Antibody Fv design against a Rhodopirellula DUF4351 protein

Target, a DUF4351 domain-containing protein from an unclassified Rhodopirellula (possibly a single domain of it): MQRDEQARLEAAEERGEARGEAIGRVRVLQSLAGVAESTIEDLRMRSSEELAAMEVALKRQLRERN

Starting Fv: VH: QVQLVQSGAEVKKPGSSVKVSCKASGGTIDDSFVSWVRQAPGQGLEWMGWIFPGADKINYAQKFQGRVIITADESSNTAYMELNSLKSEDTAVYYCAKNKEYDPRTNSNDGLYVLEIWGQGTMVTVSS VL: DIVLTQTPLSLPVSLGDQASISCRSSQSVVDSNGNTQLHWYLQKPGQSPKLLIYKVSNRASGVPDRFSGSGSGTDFTLKISRVEAEDLGVYFCSQTKSFDPLTFGAGTKLELK

Predicted starting complex, target first:
């Protein structure tokens, strides 16, 4: 396997892991915030920007509950 | 309701830099995109870049890459745009604009990609 | 980059006329979620732009029902059923299917004859 092709495969794997971690964080945050949890299927269709926006807003809501 | 208040008008000489501030009230700067858009006199709208502070993401229009720096200070709830190496063609009104945040109660990203709230604009005049 | 072409660039009207403004994109503005990310802004003289219509046909809060948007794929239209003096200004379409970069049309100036 050429070095360039291996680098592309490793980058793709890291993106998939990061995305799966973001989905998991959103679902945990939704549960903690007491709001309806999105399905994994729904979150897989969201962009990385959408997942980030959800995470930021959920964390803010949890901080403001105190 | 979110409001954006920008710093005042500036007169600059060619070759200098300008830094425009955009302070949010009624909401936070870090929960959505904040875009910078300029408008030369009598001209259309030109996107310069955006920052999403809470997501630690930034993007610049290719035309301005290397001359523009967009930052945010979450503690002061303020975004900034700095434009370097000013030329007379940089004379324009500079706007900040903020998108709507995700709403956890409705599970809605409706408006996430829409410039919903605009600042009042900052006139920057570049002349010798 | 997604290029937005507005026609006409200037639209002289009389008050009470119907007005129609076209925006054509160089490629589809439908995102991966099936949302059509085509929006309209109005900039009145001396003011900042304001959101008028988002996602083709949704009126922003406070926008009168004489404004309507339509279209699909790459061809979009903004209509004003009866132009009022407060409607004068420059109309911009914008796309956010590609938010890197987001782009605007060149604008259509709605002005009195």
């Amino acid at each position: 396997m050429q070095r360039d092709e291996q680098a592309r495969l490793e980058a793709a794997e890291e993106r998939g892991e990061a995305r799966g971690e973001a989905i998991g964080r959103v679902r945990v945050l939704q549960s903690l915030a007491g709001v309806a949890e999105s399905t994994i299927e729904d979150l897989r269709m969201r962009s990385s920007e959408e997942l980030a926006a959800m995470e930021v807003a959920l964390k803010r809501q949890l901080r403001e509950r105190n | 309701q979110v409001q954006l208040v920008q710093s005042g008008a500036e007169v600059k000489k060619p070759g200098s830099s300008v830094k425009v501030s955009c302070k949010a009230s009624g909401g936070t700067i870090d929960d959505s995109f904040v875009s910078w858009v300029r408008q030369a006199p009598g001209q259309g709208l030109e996107w310069m870049g955006w920052i999403f502070p809470g997501a630690d993401k930034i993007n610049y229009a290719q035309k301005f890459q290397g001359r523009v720096i967009i930052t945010a200070d979450e503690s002061s709830n303020t975004a900034y745009m700095e434009l370097n190496s000013l030329k007379s063609e940089d004379t324009a009104v500079y706007y900040c604009a903020k998108n709507k945040e995700y709403d956890p109660r409705t599970n809605s990203n409706d408006g996430l990609y829409v410039l919903e709230i605009w600042g009042q604009g900052t006139m920057v005049t570049v002349s010798s | 980059d997604i290029v937005l072409t507005q026609t006409p660039l200037s639209l002289p009207v009389s008050l009470g006329d119907q007005a129609s403004i076209s925006c054509r994109s160089s490629q589809s503005v439908v995102d991966s979620n099936g949302n059509t990310q085509l929006h309209w802004y109005l900039q009145k003289p001396g003011q900042s732009p304001k959101l008028l219509i988002y996602k083709v046909s949704n009126r922003a809060s406070g926008v009168p029902d004489r404004f309507s948007g339509s279209g699909s794929g790459t061809d979009f239209t903004l209509k004003i059923s009866r132009v009022e003096a407060e409607d004068l200004g420059v109309y911009f379409c914008s796309q956010t299917k590609s938010f890197d970069p987001l782009t605007f049309g060149a604008g259509t100036k709605l002005e009195l004859k």

The site was mostly helical, running from target Ser47 through the acidic Glu49 and Glu50 and the nonpolar Ala53, Met54, Val56, Ala57 and Leu58 to Arg60, with loop residue Ser38 alongside. Heavy and light chain residues are prefixed H: and L:, target residues have no prefix, and numbering is sequential along each chain. All structures and outcomes here were computed, with no measured affinities behind them. Each candidate was made from the best design so far, the incumbent, and compared with it.

The first candidate, H:Pro104→Val/L:Leu102→Ile, scored above the starting design. In CDR-H3, valine kept proline's packing on Ala57 and Leu58 and also reached Gln61, while H:Lys57 settled against Glu49. L:102 made no lasting contact in either form. A branched side chain may cover this patch better, though the edits were not separated. Both were kept.

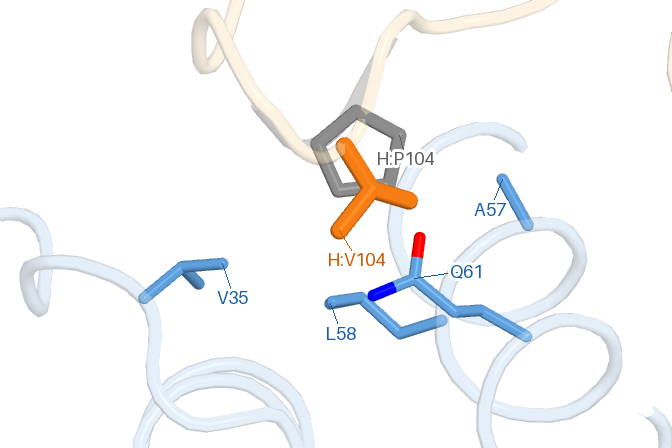
H:Pro104→Val near Val35, Ala57, Leu58 and Gln61, with the old side chain gray, the new one orange and target residues blue. In every panel, a dashed line is a polar contact in that particular model; the text counts only contacts that most of the models share.

H:Asp30→Ser/H:Lys100→Gly was superior by the score, and both edits were carried forward. H:30 in CDR-H1 only grazed Val56 before and after, and H:100 in CDR-H3 never held the target. H:Tyr113 gained a hydrogen bond to Glu50, so the benefit may have come indirectly, through loop shape.

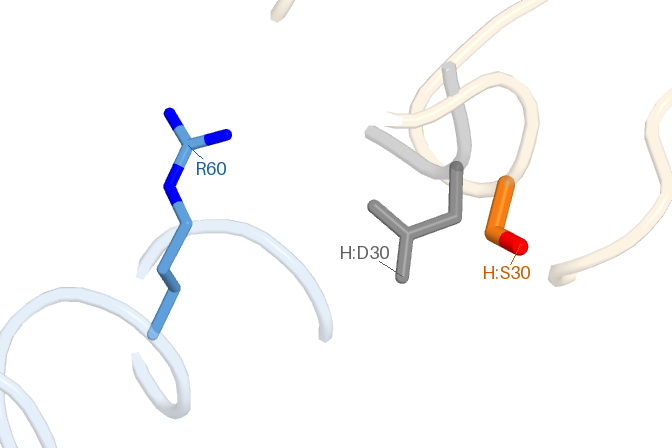
H:Asp30→Ser, shown with Arg60.

H:Phe52→Tyr/H:Tyr113→Lys scored below the incumbent. The CDR-H2 ring shifted from Glu49 and Ala53 to Ala53 and Val56. Lysine lay against Glu50 without tyrosine's hydrogen bond and, despite its charge, formed no salt bridge. The H:Lys57 salt bridge to Glu49 disappeared, and L:Asp31 came near the like-charged Glu50. Either edit could have been responsible.

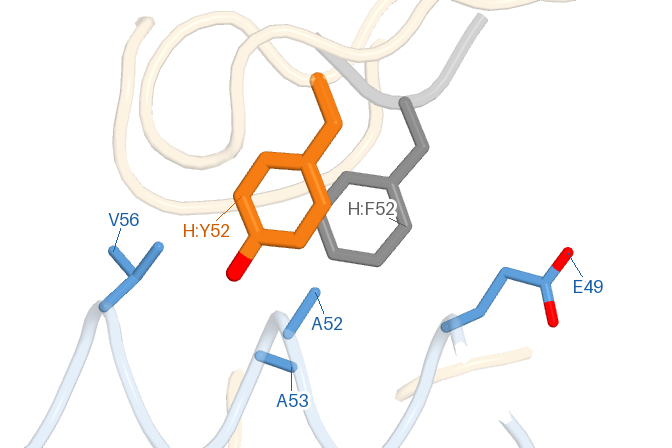
H:Phe52→Tyr beside Glu49, Ala52, Ala53 and Val56.

On its own, H:Phe52→Val was inferior by the score. Valine retained Ala53 but lost Glu49. H:Lys57 lost its salt bridge, H:Tyr102 left Ala53, and H:Asn109 moved from Glu50 to Arg46. Valine was probably too small to cover the helix as the ring had.

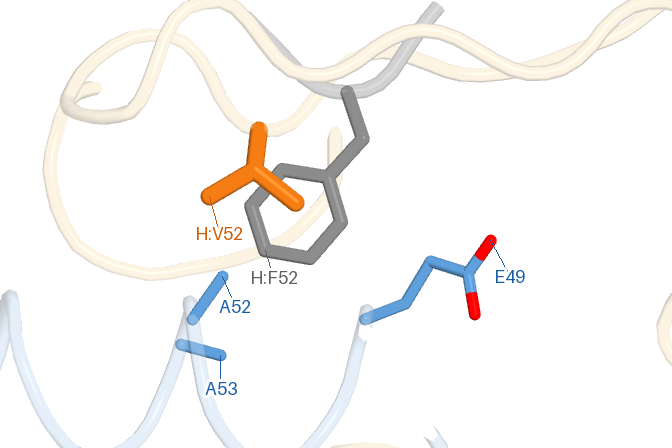
H:Phe52→Val beside Glu49, Ala52 and Ala53.

With H:Asn107→Tyr, the candidate scored far below the incumbent. This CDR-H3 asparagine had hydrogen-bonded to Ser38. Tyrosine instead rested on Val35 and Ala36 and bonded to the Ala36 backbone, while H:Tyr102 came off Leu58. Despite its new contacts, the bulky ring may have unseated the loop.

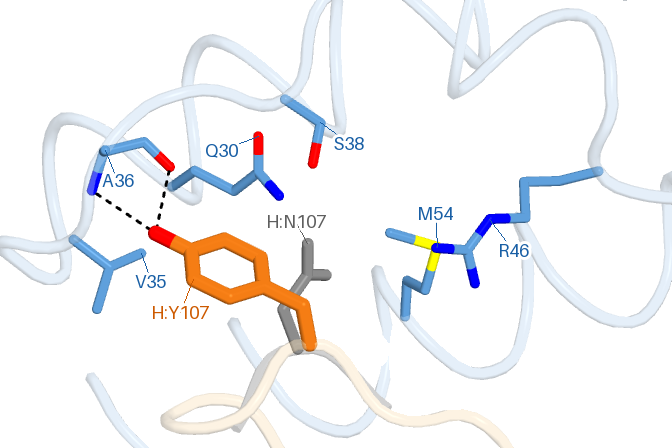
H:Asn107→Tyr with nearby Val35, Ala36 and Ser38.

H:Asn109→Thr, also in CDR-H3, scored above the incumbent and replaced it. Asparagine had merely leaned on Glu50, whereas threonine, whose hydroxyl can both donate and accept, hydrogen-bonded to Arg46 and Glu50. H:Trp50 met Glu49, and L:Ser32 bonded to the Met45 backbone. These gains apparently outweighed losing the H:Lys57 salt bridge and H:Tyr102's contact with Ala53.

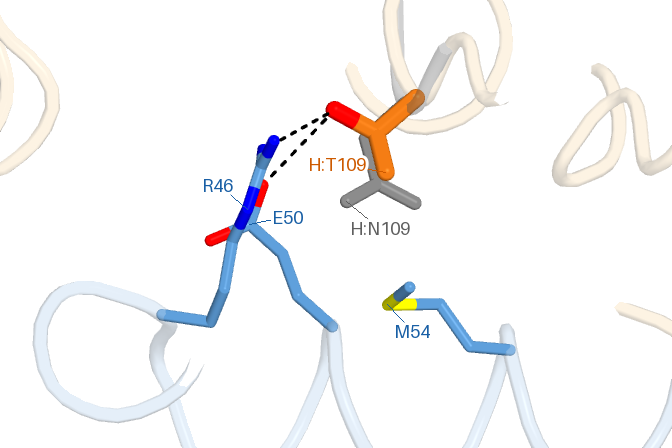
H:Asn109→Thr with Arg46, Glu50 and Met54.

H:Glu101→Gly was far inferior by the score. Neither residue had a stable target contact, yet the Fv adopted a different pose. Direct contacts did not explain this, but a second glycine next to H:Gly100 may have made CDR-H3 too flexible.

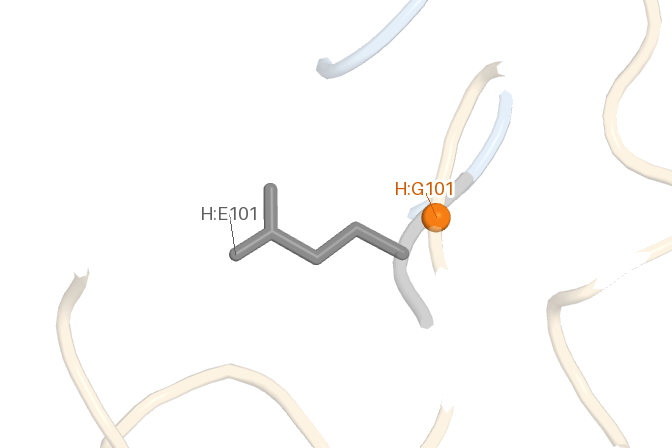
H:Glu101→Gly, with the earlier binder overlaid on the new pose and no target residue close enough to draw.

The candidate H:Tyr102→Glu/L:Asn33→Asp scored far below the incumbent, and no reliable pose emerged. The CDR-H3 tyrosine had covered Met54, Ala57 and Leu58 and hydrogen-bonded to Gln30, while the CDR-L1 asparagine had bonded to Glu50. One new carboxylate would have faced a nonpolar patch and the other an acid. Both are plausible penalties, but their shares were unknown.

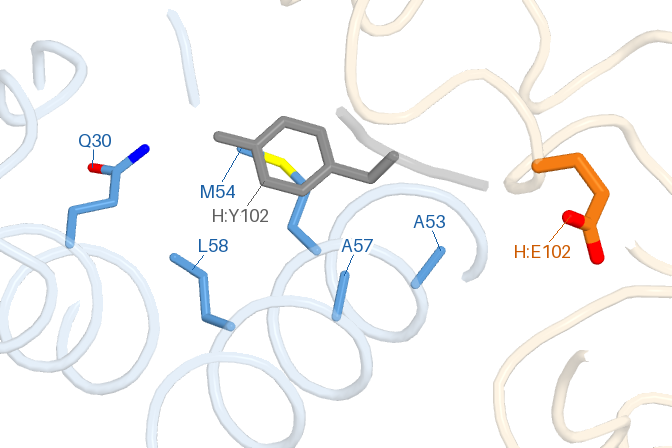
H:Tyr102→Glu overlaid on the incumbent's pose, with Gln30, Met54, Ala57 and Leu58.

H:Phe33→Leu scored about level with the incumbent, which stayed. The CDR-H1 ring had rested on Glu49, and leucine made no lasting contact, suggesting that this packing contributed little.

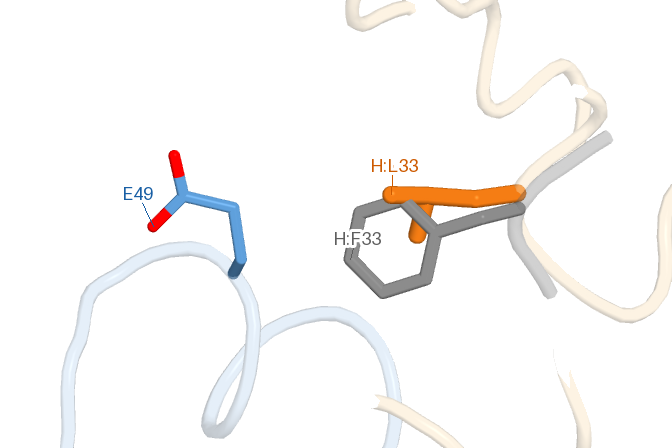
H:Phe33→Leu beside Glu49.

L:Pro101→Asp was superior by the score and became the incumbent. Neither residue at this CDR-L3 position engaged the target, but nearby L:Phe99 gained packing on Glu50. Replacing the rigid proline may have let the loop bring that ring closer.

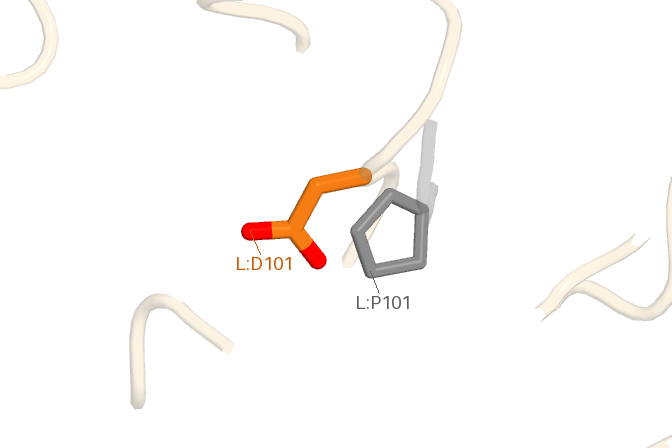
L:Pro101→Asp, with no target residue close enough to draw.

H:Tyr113→Asn left the score essentially unchanged and was not kept. Tyrosine had packed against and hydrogen-bonded to Glu50, which asparagine only brushed. H:Thr109 also lost its bond to Glu50, and L:Asp31 approached that acid. The contacts did not explain why these changes cost so little.

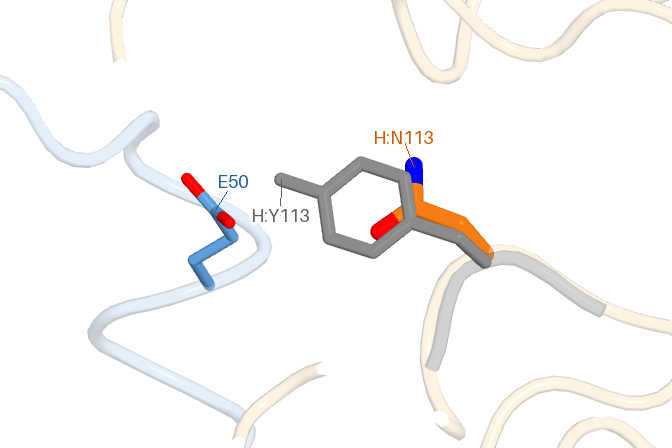
H:Tyr113→Asn beside Glu50.

For H:Ser30→Met the score was much the same, and serine stayed. Both side chains only skimmed Val56, so the extra length seemingly found little to grip. Packing on Glu50 passed from L:Phe99 to H:Thr109.

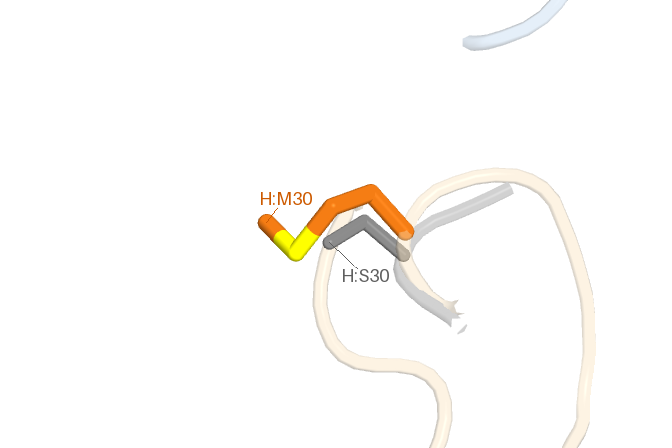
H:Ser30→Met, with no target residue close enough to draw.

H:Ala55→Ser/H:Leu112→Phe proved far inferior by the score. H:55 in CDR-H2 remained marginal to Ala52 and Val56, and phenylalanine in CDR-H3 sat on Glu50 and Ala53 as leucine had. H:Phe33 reached Ala53 and H:Asn107 bonded to Gln30, but L:Asn33 lost its bond to Glu50. Crowding by the ring was one possible cause, although neither edit was tested alone.

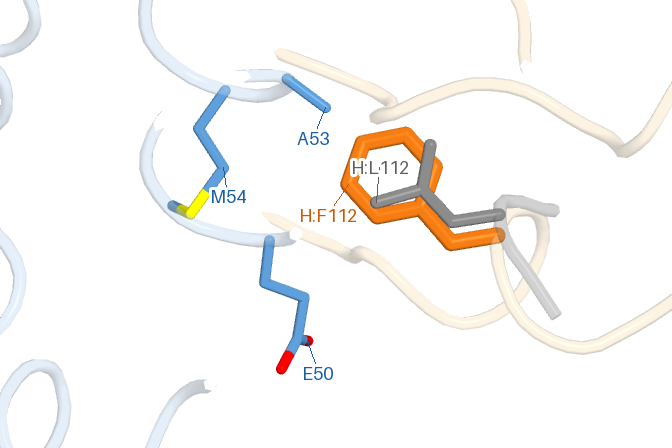
H:Leu112→Phe with Glu50, Ala53 and Met54.

H:Thr109→Val/L:Asn33→Glu roughly tied with the incumbent and was set aside. Valine replaced threonine's hydrogen bonds to Arg46 and Glu50 with packing. Glutamate gave up asparagine's bond to Glu50 and sat near that like charge, but touched Met45 and formed a salt bridge with Arg46. H:Tyr102 lost Gln30 and Leu58, and H:Asn107 lost Ser38. The new salt bridge may have offset these losses.

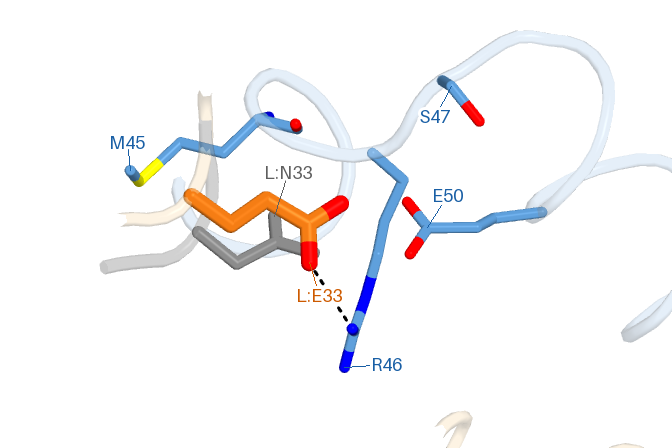
L:Asn33→Glu with Met45, Arg46, Ser47 and Glu50.

H:Glu101→Gln/L:Ser32→Gly scored neither clearly above nor below the incumbent and was not adopted. H:Glu101 had by then formed a salt bridge with Arg60, which glutamine only grazed. In CDR-L1, glycine lost serine's bond to the Met45 backbone. Neither link appeared essential, consistent with H:101 mattering more for loop shape than for charge.

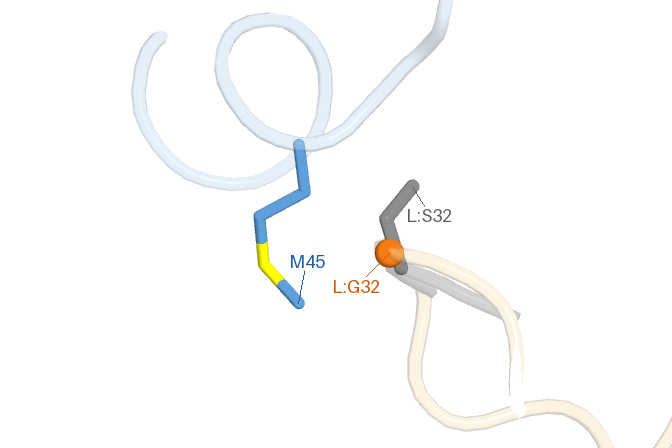
L:Ser32→Gly beside Met45.

H:Tyr113→Phe made no appreciable difference to the score, so tyrosine remained. The ring still lay against Glu50 without the hydrogen bond. As with asparagine here, this suggested that the hydroxyl was dispensable.

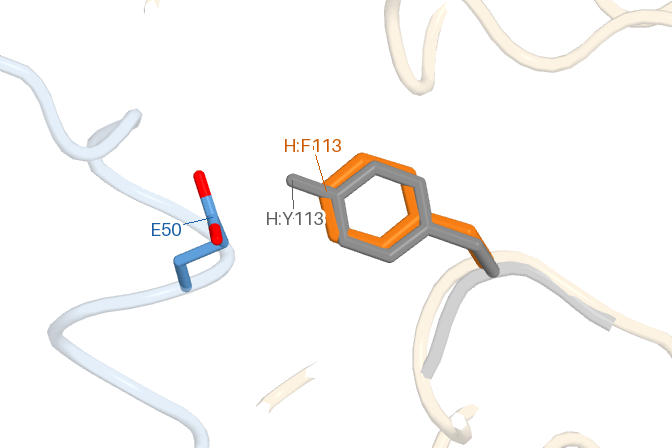
H:Tyr113→Phe beside Glu50.

The best design overall was the incumbent established by L:Pro101→Asp. It carried H:Asp30→Ser/H:Lys100→Gly/H:Pro104→Val/H:Asn109→Thr/L:Pro101→Asp/L:Leu102→Ile and scored far above the start, with a confidently predicted interface.

Final Fv: VH: QVQLVQSGAEVKKPGSSVKVSCKASGGTISDSFVSWVRQAPGQGLEWMGWIFPGADKINYAQKFQGRVIITADESSNTAYMELNSLKSEDTAVYYCAKNGEYDVRTNSTDGLYVLEIWGQGTMVTVSS VL: DIVLTQTPLSLPVSLGDQASISCRSSQSVVDSNGNTQLHWYLQKPGQSPKLLIYKVSNRASGVPDRFSGSGSGTDFTLKISRVEAEDLGVYFCSQTKSFDDITFGAGTKLELK

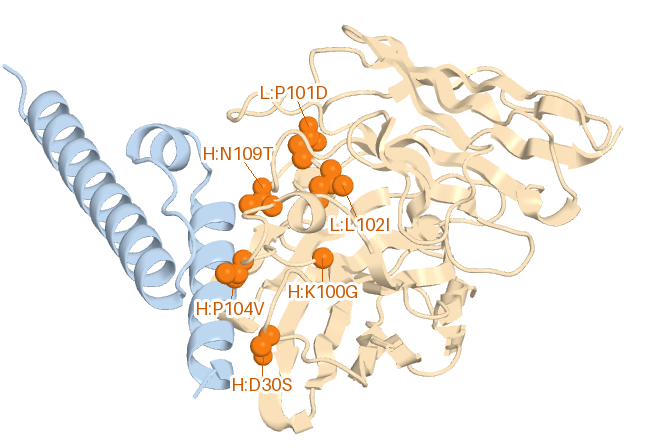
The whole final complex, with the target pale blue, the binder pale orange and side chains that differ from the start as orange spheres.

For this target, the predictions favored nonpolar cover along the helix, supplied mostly by CDR-H3: aromatic H:Tyr102 over Met54, Ala57 and Leu58, branched H:Val104 reaching Val35 and Gln61, and aliphatic H:Leu112 on Glu50 and Ala53. H:Phe52 added a ring over Ala53 and Val56. Around that core they favored compact polar side chains, with H:Asn107 at Ser38 and H:Thr109 between Arg46 and Glu50. L:Asn33 also bonded to Glu50, and H:Asp31 paired with Arg60. Away from direct contact, aspartate was preferred to proline at L:101, while H:30, H:33 and H:113 accepted some variation.

The predictions argued against shrinking H:52 to valine, enlarging H:107 to tyrosine and putting glycine at H:101. They also disfavored H:Tyr102→Glu, H:Leu112→Phe, and H:Phe52→Tyr with H:Tyr113→Lys, though these were seen only in paired edits and warrant less certainty individually.